The surface this binder covers is mostly helical, with leucines and tyrosines lying among acidic side chains and loops completing the patch. It belongs to the nitrate reductase delta subunit from Eggerthellaceae, and the binder is a 123-residue nanobody.

Target sequence: MSVMTNVAYILSLIAPLFSYLKEEDYVSMQQNLAWLDVRAAAGAPLQEALSLPTWPARSSFQNELLVPGMPLAAMPVESLYKAWSTQQGNAFGATRGLYLGDPARHLSQVYRELAIEVPAEFASMPDHLTLELELLALLLDAGNGEAARQLAADHLDWLDEYDAALADRADIVAHNEALPSVRRRNLLDGIAFLRALAALAQRTVGEALAFANAAEGEAVAV

Starting nanobody: EVQLVESGGGVVQPGRSLRLSCAASGFTVSNFDMHWVRQAPGKGLEWIGNIYAVGSTSYNPSLKSLVTISRDDSTNTLYLQMNSLRAEDTAIYYCARFLPIMYLKSKGGLNSWGKGTLVTVSS

The two are predicted to dock like this:
């Protein structure tokens, strides 16, 4: 049964949509009917929110939501949602909202150990959700369920907090009467898309963990 | 280990048809987008078409009337049917598993290629 391979496939399709995309890559995704597989896996009600926006709409909301430092940015980078370091005696360790914390350092080590090359545009955010989901997909496809389970438990346990950050941006946008109506609609629709994508990611990660746990609990000496 | 093994190539006369096979192991073909590409002597790679996990197909417009991609999930095998073969169809034919966007680069990642099968169209 290919449950782990199907999960890997879905993860690999949703992962890039959390990142800032070039037009040609996004248009290629729109023309690729594989997104029908993602929407089918999502099912109702997520399926409704997961129609791919037009490129102008995508371009508009990603420039505001997925660019570091923008006022409405909700960056899907793990370190931003965790204490910077858990080491005792570090006065800045409890600080949240900082890049390159313990999650980033650990993932950089994992990439080195696995001889995985990280693109330059992610050098300051090796713990970006796109990369974490791709790594999970790679581990599942390789049949390394134990490493996949550990990765998901250690590094993919913050998606509820990412969703809360997106909800906070939606509230800010909805209550800002000064926003032009087209910009407001694009932001609200973009936030809804990202929230649906995050919900699918969280469920898909949960399916990977449940499969790995069931296989471990049913290890039968034959 | 992911493996893709193409077969069914050989010497064929112009105007004839040929069916190529791609036997997959280490993964289930219906879970991925599967592709056929070819490379003629002295030329670059030419995309032929793909079959999506959902079962629909897409083709290079210049080849669309000449080729059909299908799969048999019970044997985990991808097929390329080629009709009305001409000399310019002489090439090495590859099947491939790949994803359209992948940022991490690793040896043995999700993108995999077979070793190819040679088709020679000759009178």

Every structure and effect here comes from computational prediction, not measurement. Mutations are always in the nanobody, mainly in its binding loops CDR1, CDR2 and CDR3, and each mutant is compared with the parent, the best design so far.

## Proline in CDR2

The starting nanobody has no reliable placement on the target, so its Ala53 has no known partner. Does Ala53Pro improve predicted binding? Yes, and this mutant becomes the parent. Pro53 rests against target Tyr9, and its ring may help by stiffening CDR2.

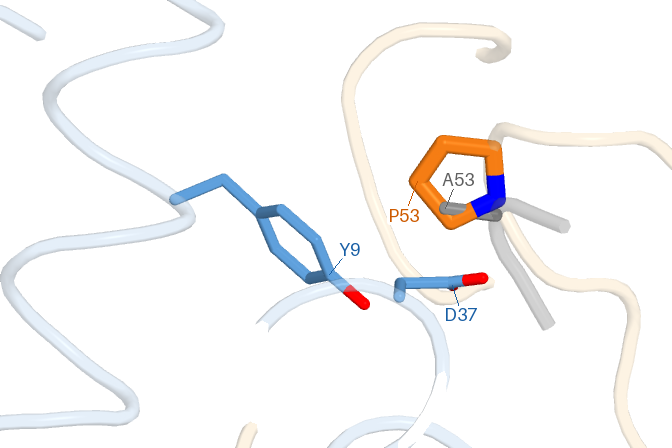
Ala53Pro near Tyr9 and Asp37, with the old side chain gray, the new one orange and target residues blue. Dashes in these pictures mark polar contacts in a single prediction; the text goes by what most predictions agree on, which may be fewer bonds.

## A longer acid in CDR1

Is Thr28Ser/Asp33Glu/Lys107Pro predicted to bind more strongly? Of the old residues, only Asp33 has a steady contact, with target Tyr9. The answer is yes, by a large margin, and all three mutations are kept.

Glu33 now hydrogen-bonds to Tyr9, Pro107 meets target Ala115, and Ser28 has no lasting partner. Glutamate's extra reach plausibly helps, though the credit cannot be divided.

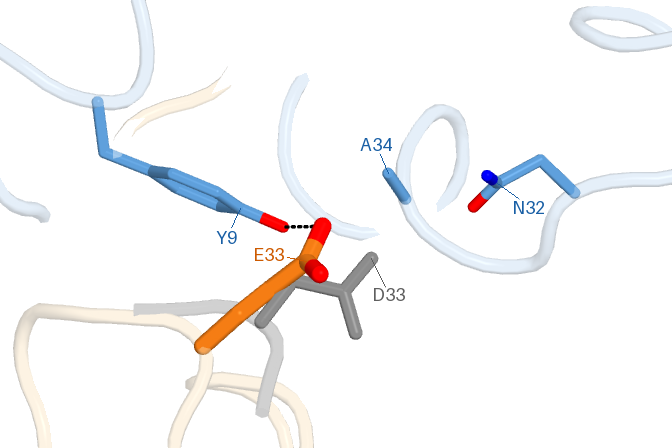
Asp33Glu beside target Tyr9, Asn32 and Ala34.

## Positions 33 and 99

The binder's Glu33 holds target Tyr9, while Leu99 in CDR3 covers target Ala8, Ser12 and Asp141. Does Glu33Trp/Leu99Thr strengthen modelled binding? No, it gets much weaker. Trp33 lies against target Asn32 instead, and Thr99 only grazes Ser12, so lost hydrogen bonding and lost packing may both matter.

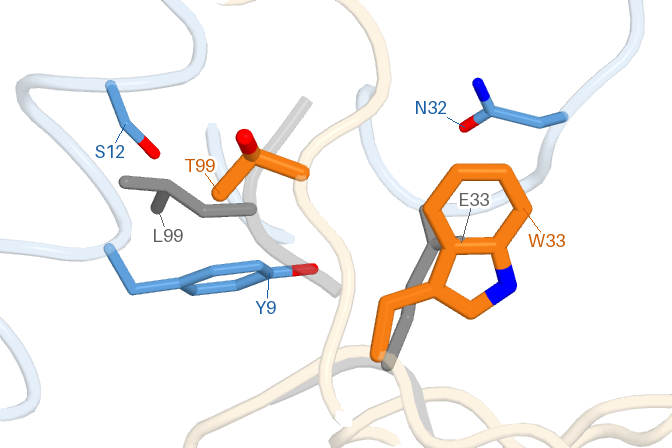
Glu33Trp/Leu99Thr near target Tyr9, Ser12 and Asn32, with the old binder overlaid on the new pose.

## A hydroxyl, a charge and a ring

Does Phe32Tyr/Met102Lys/Ser106Pro improve predicted binding? In the parent, Phe32 brushes target Asp141, Met102 contacts target Pro16 and Glu134, and Ser106 sits on target Leu138. Yes, it does, giving a new parent.

Tyr32 hydrogen-bonds to Asp141, Lys102 adds a salt bridge to target Asp25, and Pro106 stays on Leu138. Pairing up the target's acids is a likely benefit.

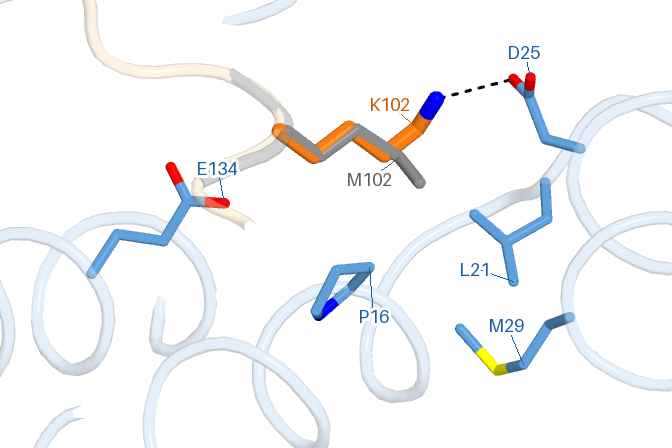
Met102Lys among target Pro16, Asp25 and Glu134.

## Two tyrosines

The binder's Tyr52 lies on target Leu33 and Ala34, hydrogen-bonding to the Leu33 backbone. Its Tyr103 bonds to target Ser19 from a pocket lined by Pro16, Pro119, Phe122, Thr130 and Glu134. Is Tyr52Val/Tyr103Phe predicted to bind more strongly? No, it appears far weaker.

Val52 retains only Ala34, while Phe103 fills the pocket without the Ser19 bond. Either loss could be responsible.

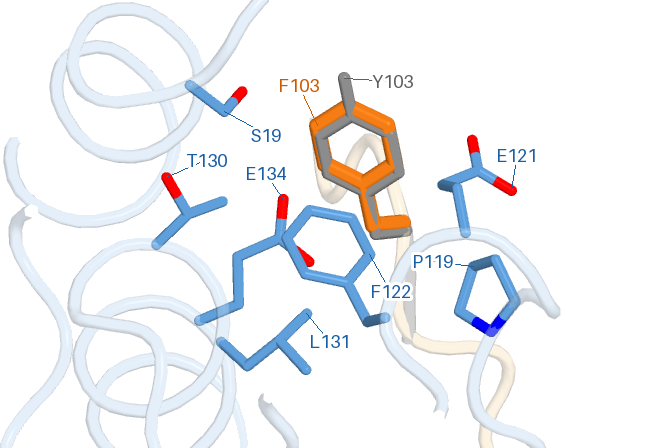
Tyr103Phe among target Ser19, Pro119, Phe122 and Glu134.

## Along CDR3

The parent's Ile101 touches target Ser12, Glu134 and Leu138; its Pro106 and, faintly, Leu110 also meet Leu138. Does Ile101Leu/Pro106Ser/Leu110Ile strengthen computed binding? No, it weakens. The new residues keep those partners, but the binder's Leu104 loses Leu138, suggesting a subtly altered loop fit.

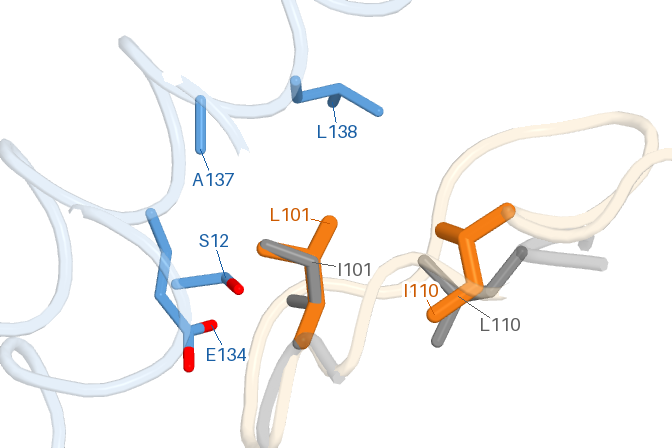
Ile101Leu/Leu110Ile near target Ser12, Glu134 and Leu138.

## Methionine at 52

Does Tyr52Met, replacing the ring on target Leu33 and Ala34, improve predicted binding? No, it makes it much worse. Methionine loses the backbone hydrogen bond and merely skims target Tyr9, Asn32 and Ala34. This lone mutation points to Tyr52 as an anchor, probably through both ring and hydroxyl.

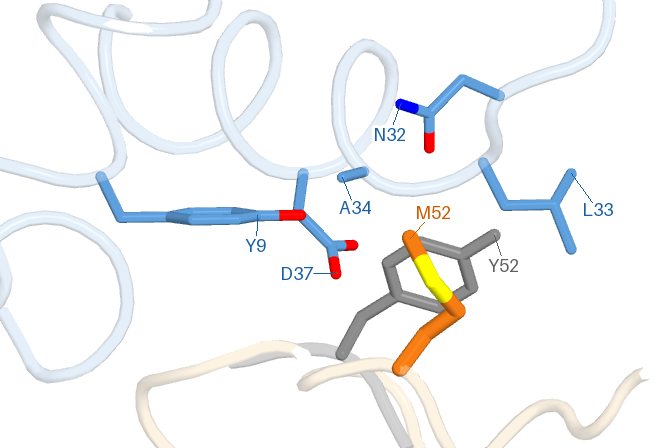
Tyr52Met beside target Asn32, Leu33 and Ala34.

## Aromatics at 56 and 102

The binder's Ser56 touches target Leu33, and its Lys102 pairs with target Asp25. Is Ser56Tyr/Lys102Phe predicted to bind more strongly? No, it appears much weaker. Tyr56 hardly reaches target Asp37, while Phe102 moves to target Ser12, Glu134 and Leu138. Giving up the salt bridge and a backbone bond to Glu134 probably contributes.

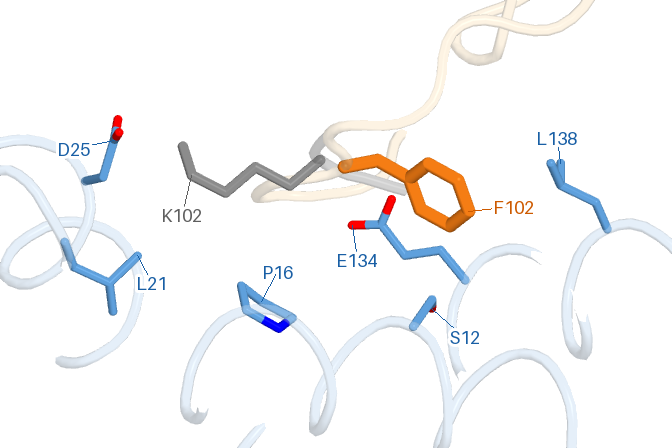
Lys102Phe with target Ser12, Asp25, Glu134 and Leu138.

## Redistributing the rings

Does Ser56Phe/Tyr103Thr/Pro107Tyr strengthen modelled binding? The old residues sit on target Leu33, in the Phe122 pocket and on Ala115, respectively. No, the prediction is far worse, and the nanobody can no longer be placed reliably. Removing the pocket's ring is one suspect, but there are no contacts to confirm it.

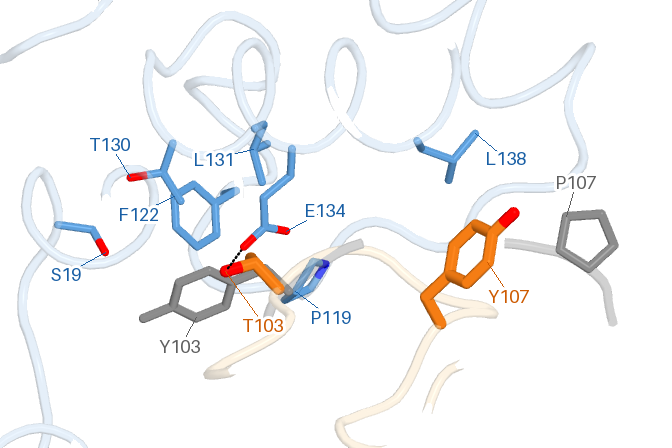
Tyr103Thr/Pro107Tyr with target Pro119, Phe122 and Glu134.

## Branched residues at 56 and 110

The parent's Ser56 meets target Leu33, and its Leu110 just reaches target Leu138. Does Ser56Val/Leu110Thr improve predicted binding? Yes, and both mutations carry forward. Val56 spans target Leu33 and Leu36, while Thr110 remains marginal. A compact hydrophobic group seems to suit those leucines, though valine is not tested alone.

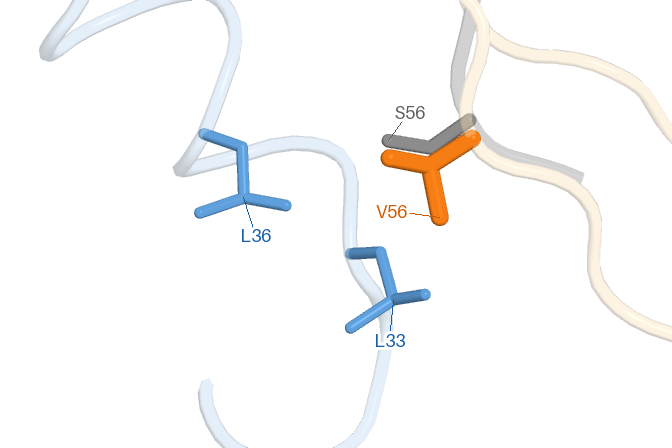
Ser56Val beside target Leu33 and Leu36.

## Positions 33 and 52

The binder's Glu33 and Tyr52 hydrogen-bond to target Tyr9 and Leu33, respectively. Is Glu33Asp/Tyr52Met predicted to bind more strongly? No, it appears far weaker. Both replacements keep their packing partners but lose the hydrogen bonds, which suggests that touching is not enough here.

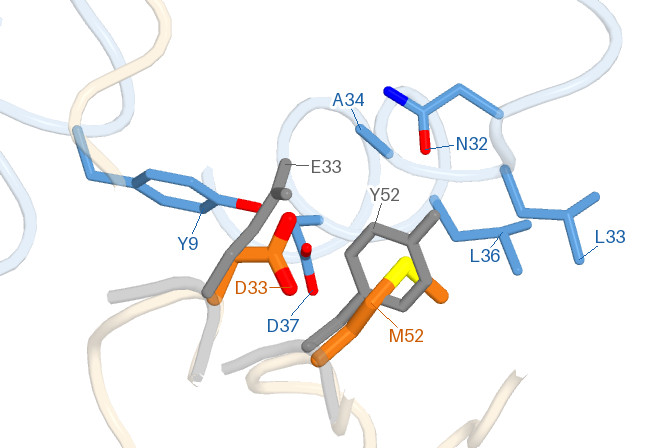
Glu33Asp/Tyr52Met near target Tyr9, Leu33 and Ala34.

## Larger residues in CDR3

The parent's Pro100 nestles against target Tyr9, Ser12 and Leu13, and its Thr110 grazes target Leu138. Does Pro100His/Thr110Tyr strengthen computed binding? No, it gets weaker. Yet His100 gains a backbone bond to Ser12, and Tyr110 settles onto Leu138. The contacts don't explain the drop; proline's rigidity may be missed.

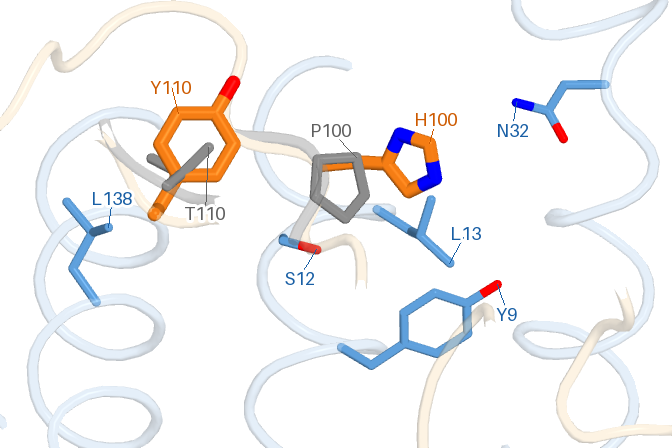
Pro100His/Thr110Tyr with target Tyr9, Ser12, Leu13 and Leu138.

## Positions 32 and 103

The binder's Tyr32 bonds to target Asp141, and its Tyr103 occupies the pocket. Does Tyr32His/Tyr103Met improve predicted binding? No, it is much worse, with no dependable binding arrangement. Flexible methionine may be a poor substitute for the ring, although His32 could share the blame.

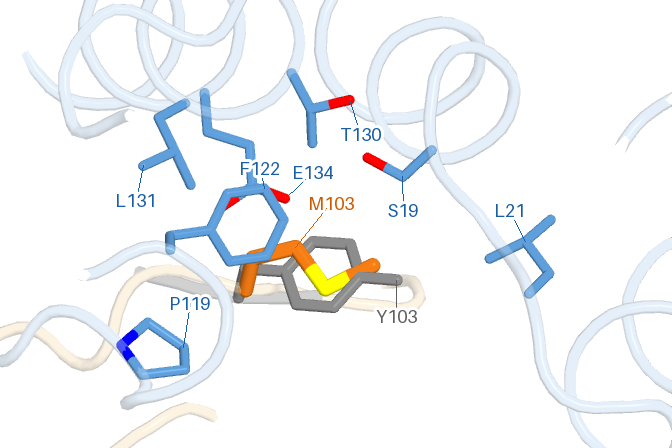
Tyr103Met with target Pro119, Phe122 and Thr130.

## Positions 52, 99 and 103

Is Tyr52Thr/Leu99Ile/Tyr103Asn predicted to bind more strongly? It replaces the partners of target Leu33, Ser12 and the pocket, respectively. No, it appears far weaker.

Thr52 bonds to target Asp37 instead, Ile99 trades Ser12 for target Ala137, and Asn103 bonds to target Glu134 but loses Pro16 and Thr130. The new hydrogen bonds apparently cannot repay the lost packing.

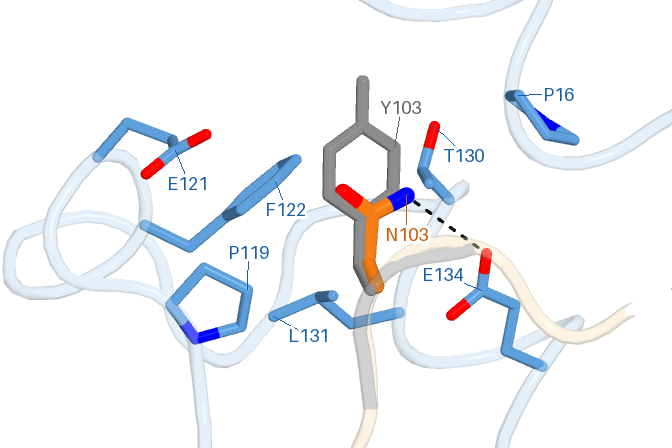
Tyr103Asn among target Pro16, Phe122, Thr130 and Glu134.

## More bulk at 56 and 107

The parent's Val56 covers target Leu33 and Leu36, and its Pro107 rests on target Ala115. Does Val56Leu/Pro107Tyr strengthen modelled binding? No, it weakens sharply. Tyr107 adds a backbone bond to Ala115, but Leu56 loses Leu36, and binder residues 53, 99 and 102 shed contacts. The bulk may shift the whole fit.

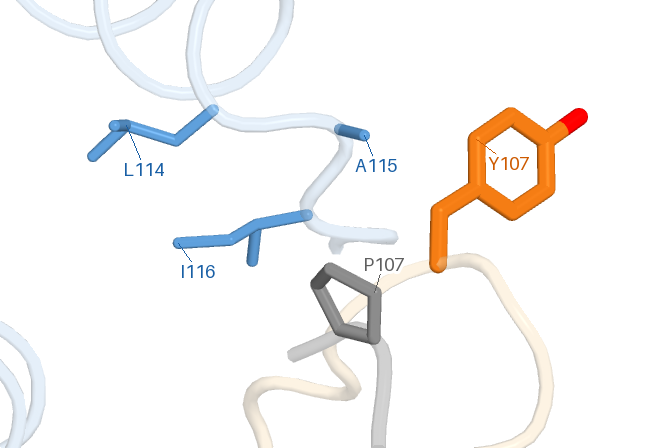
Pro107Tyr beside target Leu114, Ala115 and Ile116.

## Valine at 106

Does Pro106Val, at a contact with target Leu138, improve predicted binding? No, it is roughly neutral, so proline stays. Valine keeps Leu138 and adds target Ile116, suggesting that either small nonpolar residue fits.

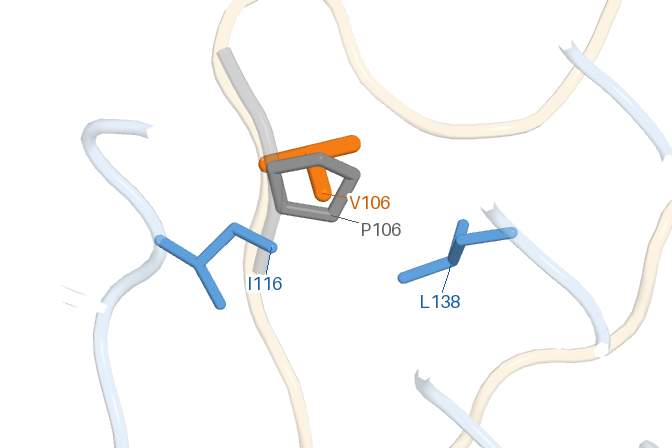
Pro106Val near target Ile116 and Leu138.

## Across CDR1 and CDR2

The binder's Tyr32, Tyr52 and Val54 hydrogen-bond to target Asp141, Leu33 and Asp37, respectively, the valine through its backbone. Is Tyr32Thr/Tyr52Asp/Val54Trp predicted to bind more strongly? No, it appears much weaker.

Trp54 spreads over target Tyr9, Ile10, Asp37 and Val38, but those hydrogen bonds disappear. Asp52 also brings a negative charge close to Asp37, probably causing repulsion.

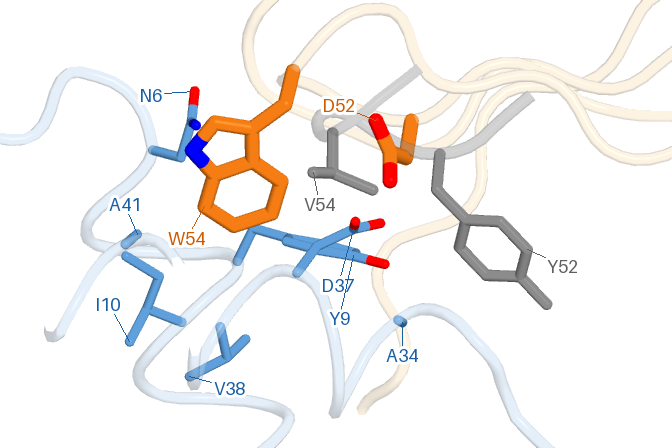
Tyr52Asp/Val54Trp with target Tyr9, Ile10, Asp37 and Val38.

## What this target wants

The best design is Thr28Ser/Phe32Tyr/Asp33Glu/Ala53Pro/Ser56Val/Met102Lys/Ser106Pro/Lys107Pro/Leu110Thr. It has a confidently modelled interface and is predicted to bind far better than the start.

Its sequence: EVQLVESGGGVVQPGRSLRLSCAASGFSVSNYEMHWVRQAPGKGLEWIGNIYPVGVTSYNPSLKSLVTISRDDSTNTLYLQMNSLRAEDTAIYYCARFLPIKYLKPPGGTNSWGKGTLVTVSS

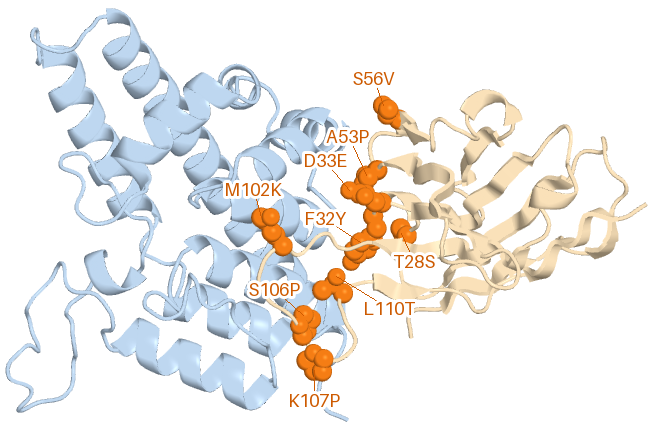
The final complex, with the target pale blue, the binder pale orange and side chains that differ from the start as orange spheres.

The predictions favor tyrosine at binder position 52, bonded to the target's Leu33 backbone, and proline at 53. Single mutations support both. Combined mutations suggest tyrosine at 103 for the pocket, glutamate at 33 to reach target Tyr9, and tyrosine at 32 and lysine at 102 to meet target Asp141 and Asp25.

Around these, the favored binder residues are nonpolar: Val56, Leu99, Pro100, Ile101, Pro107, and proline or valine at 106. Its Leu104 is deeply engaged with the target, though never varied.

The predictions argue against shrinking the interface tyrosines, adding bulk at 56 or 107, or placing an acid beside target Asp37. Above all, they favor keeping the established hydrogen bonds and packing together, since fresh contacts repeatedly fail to make up for losing them.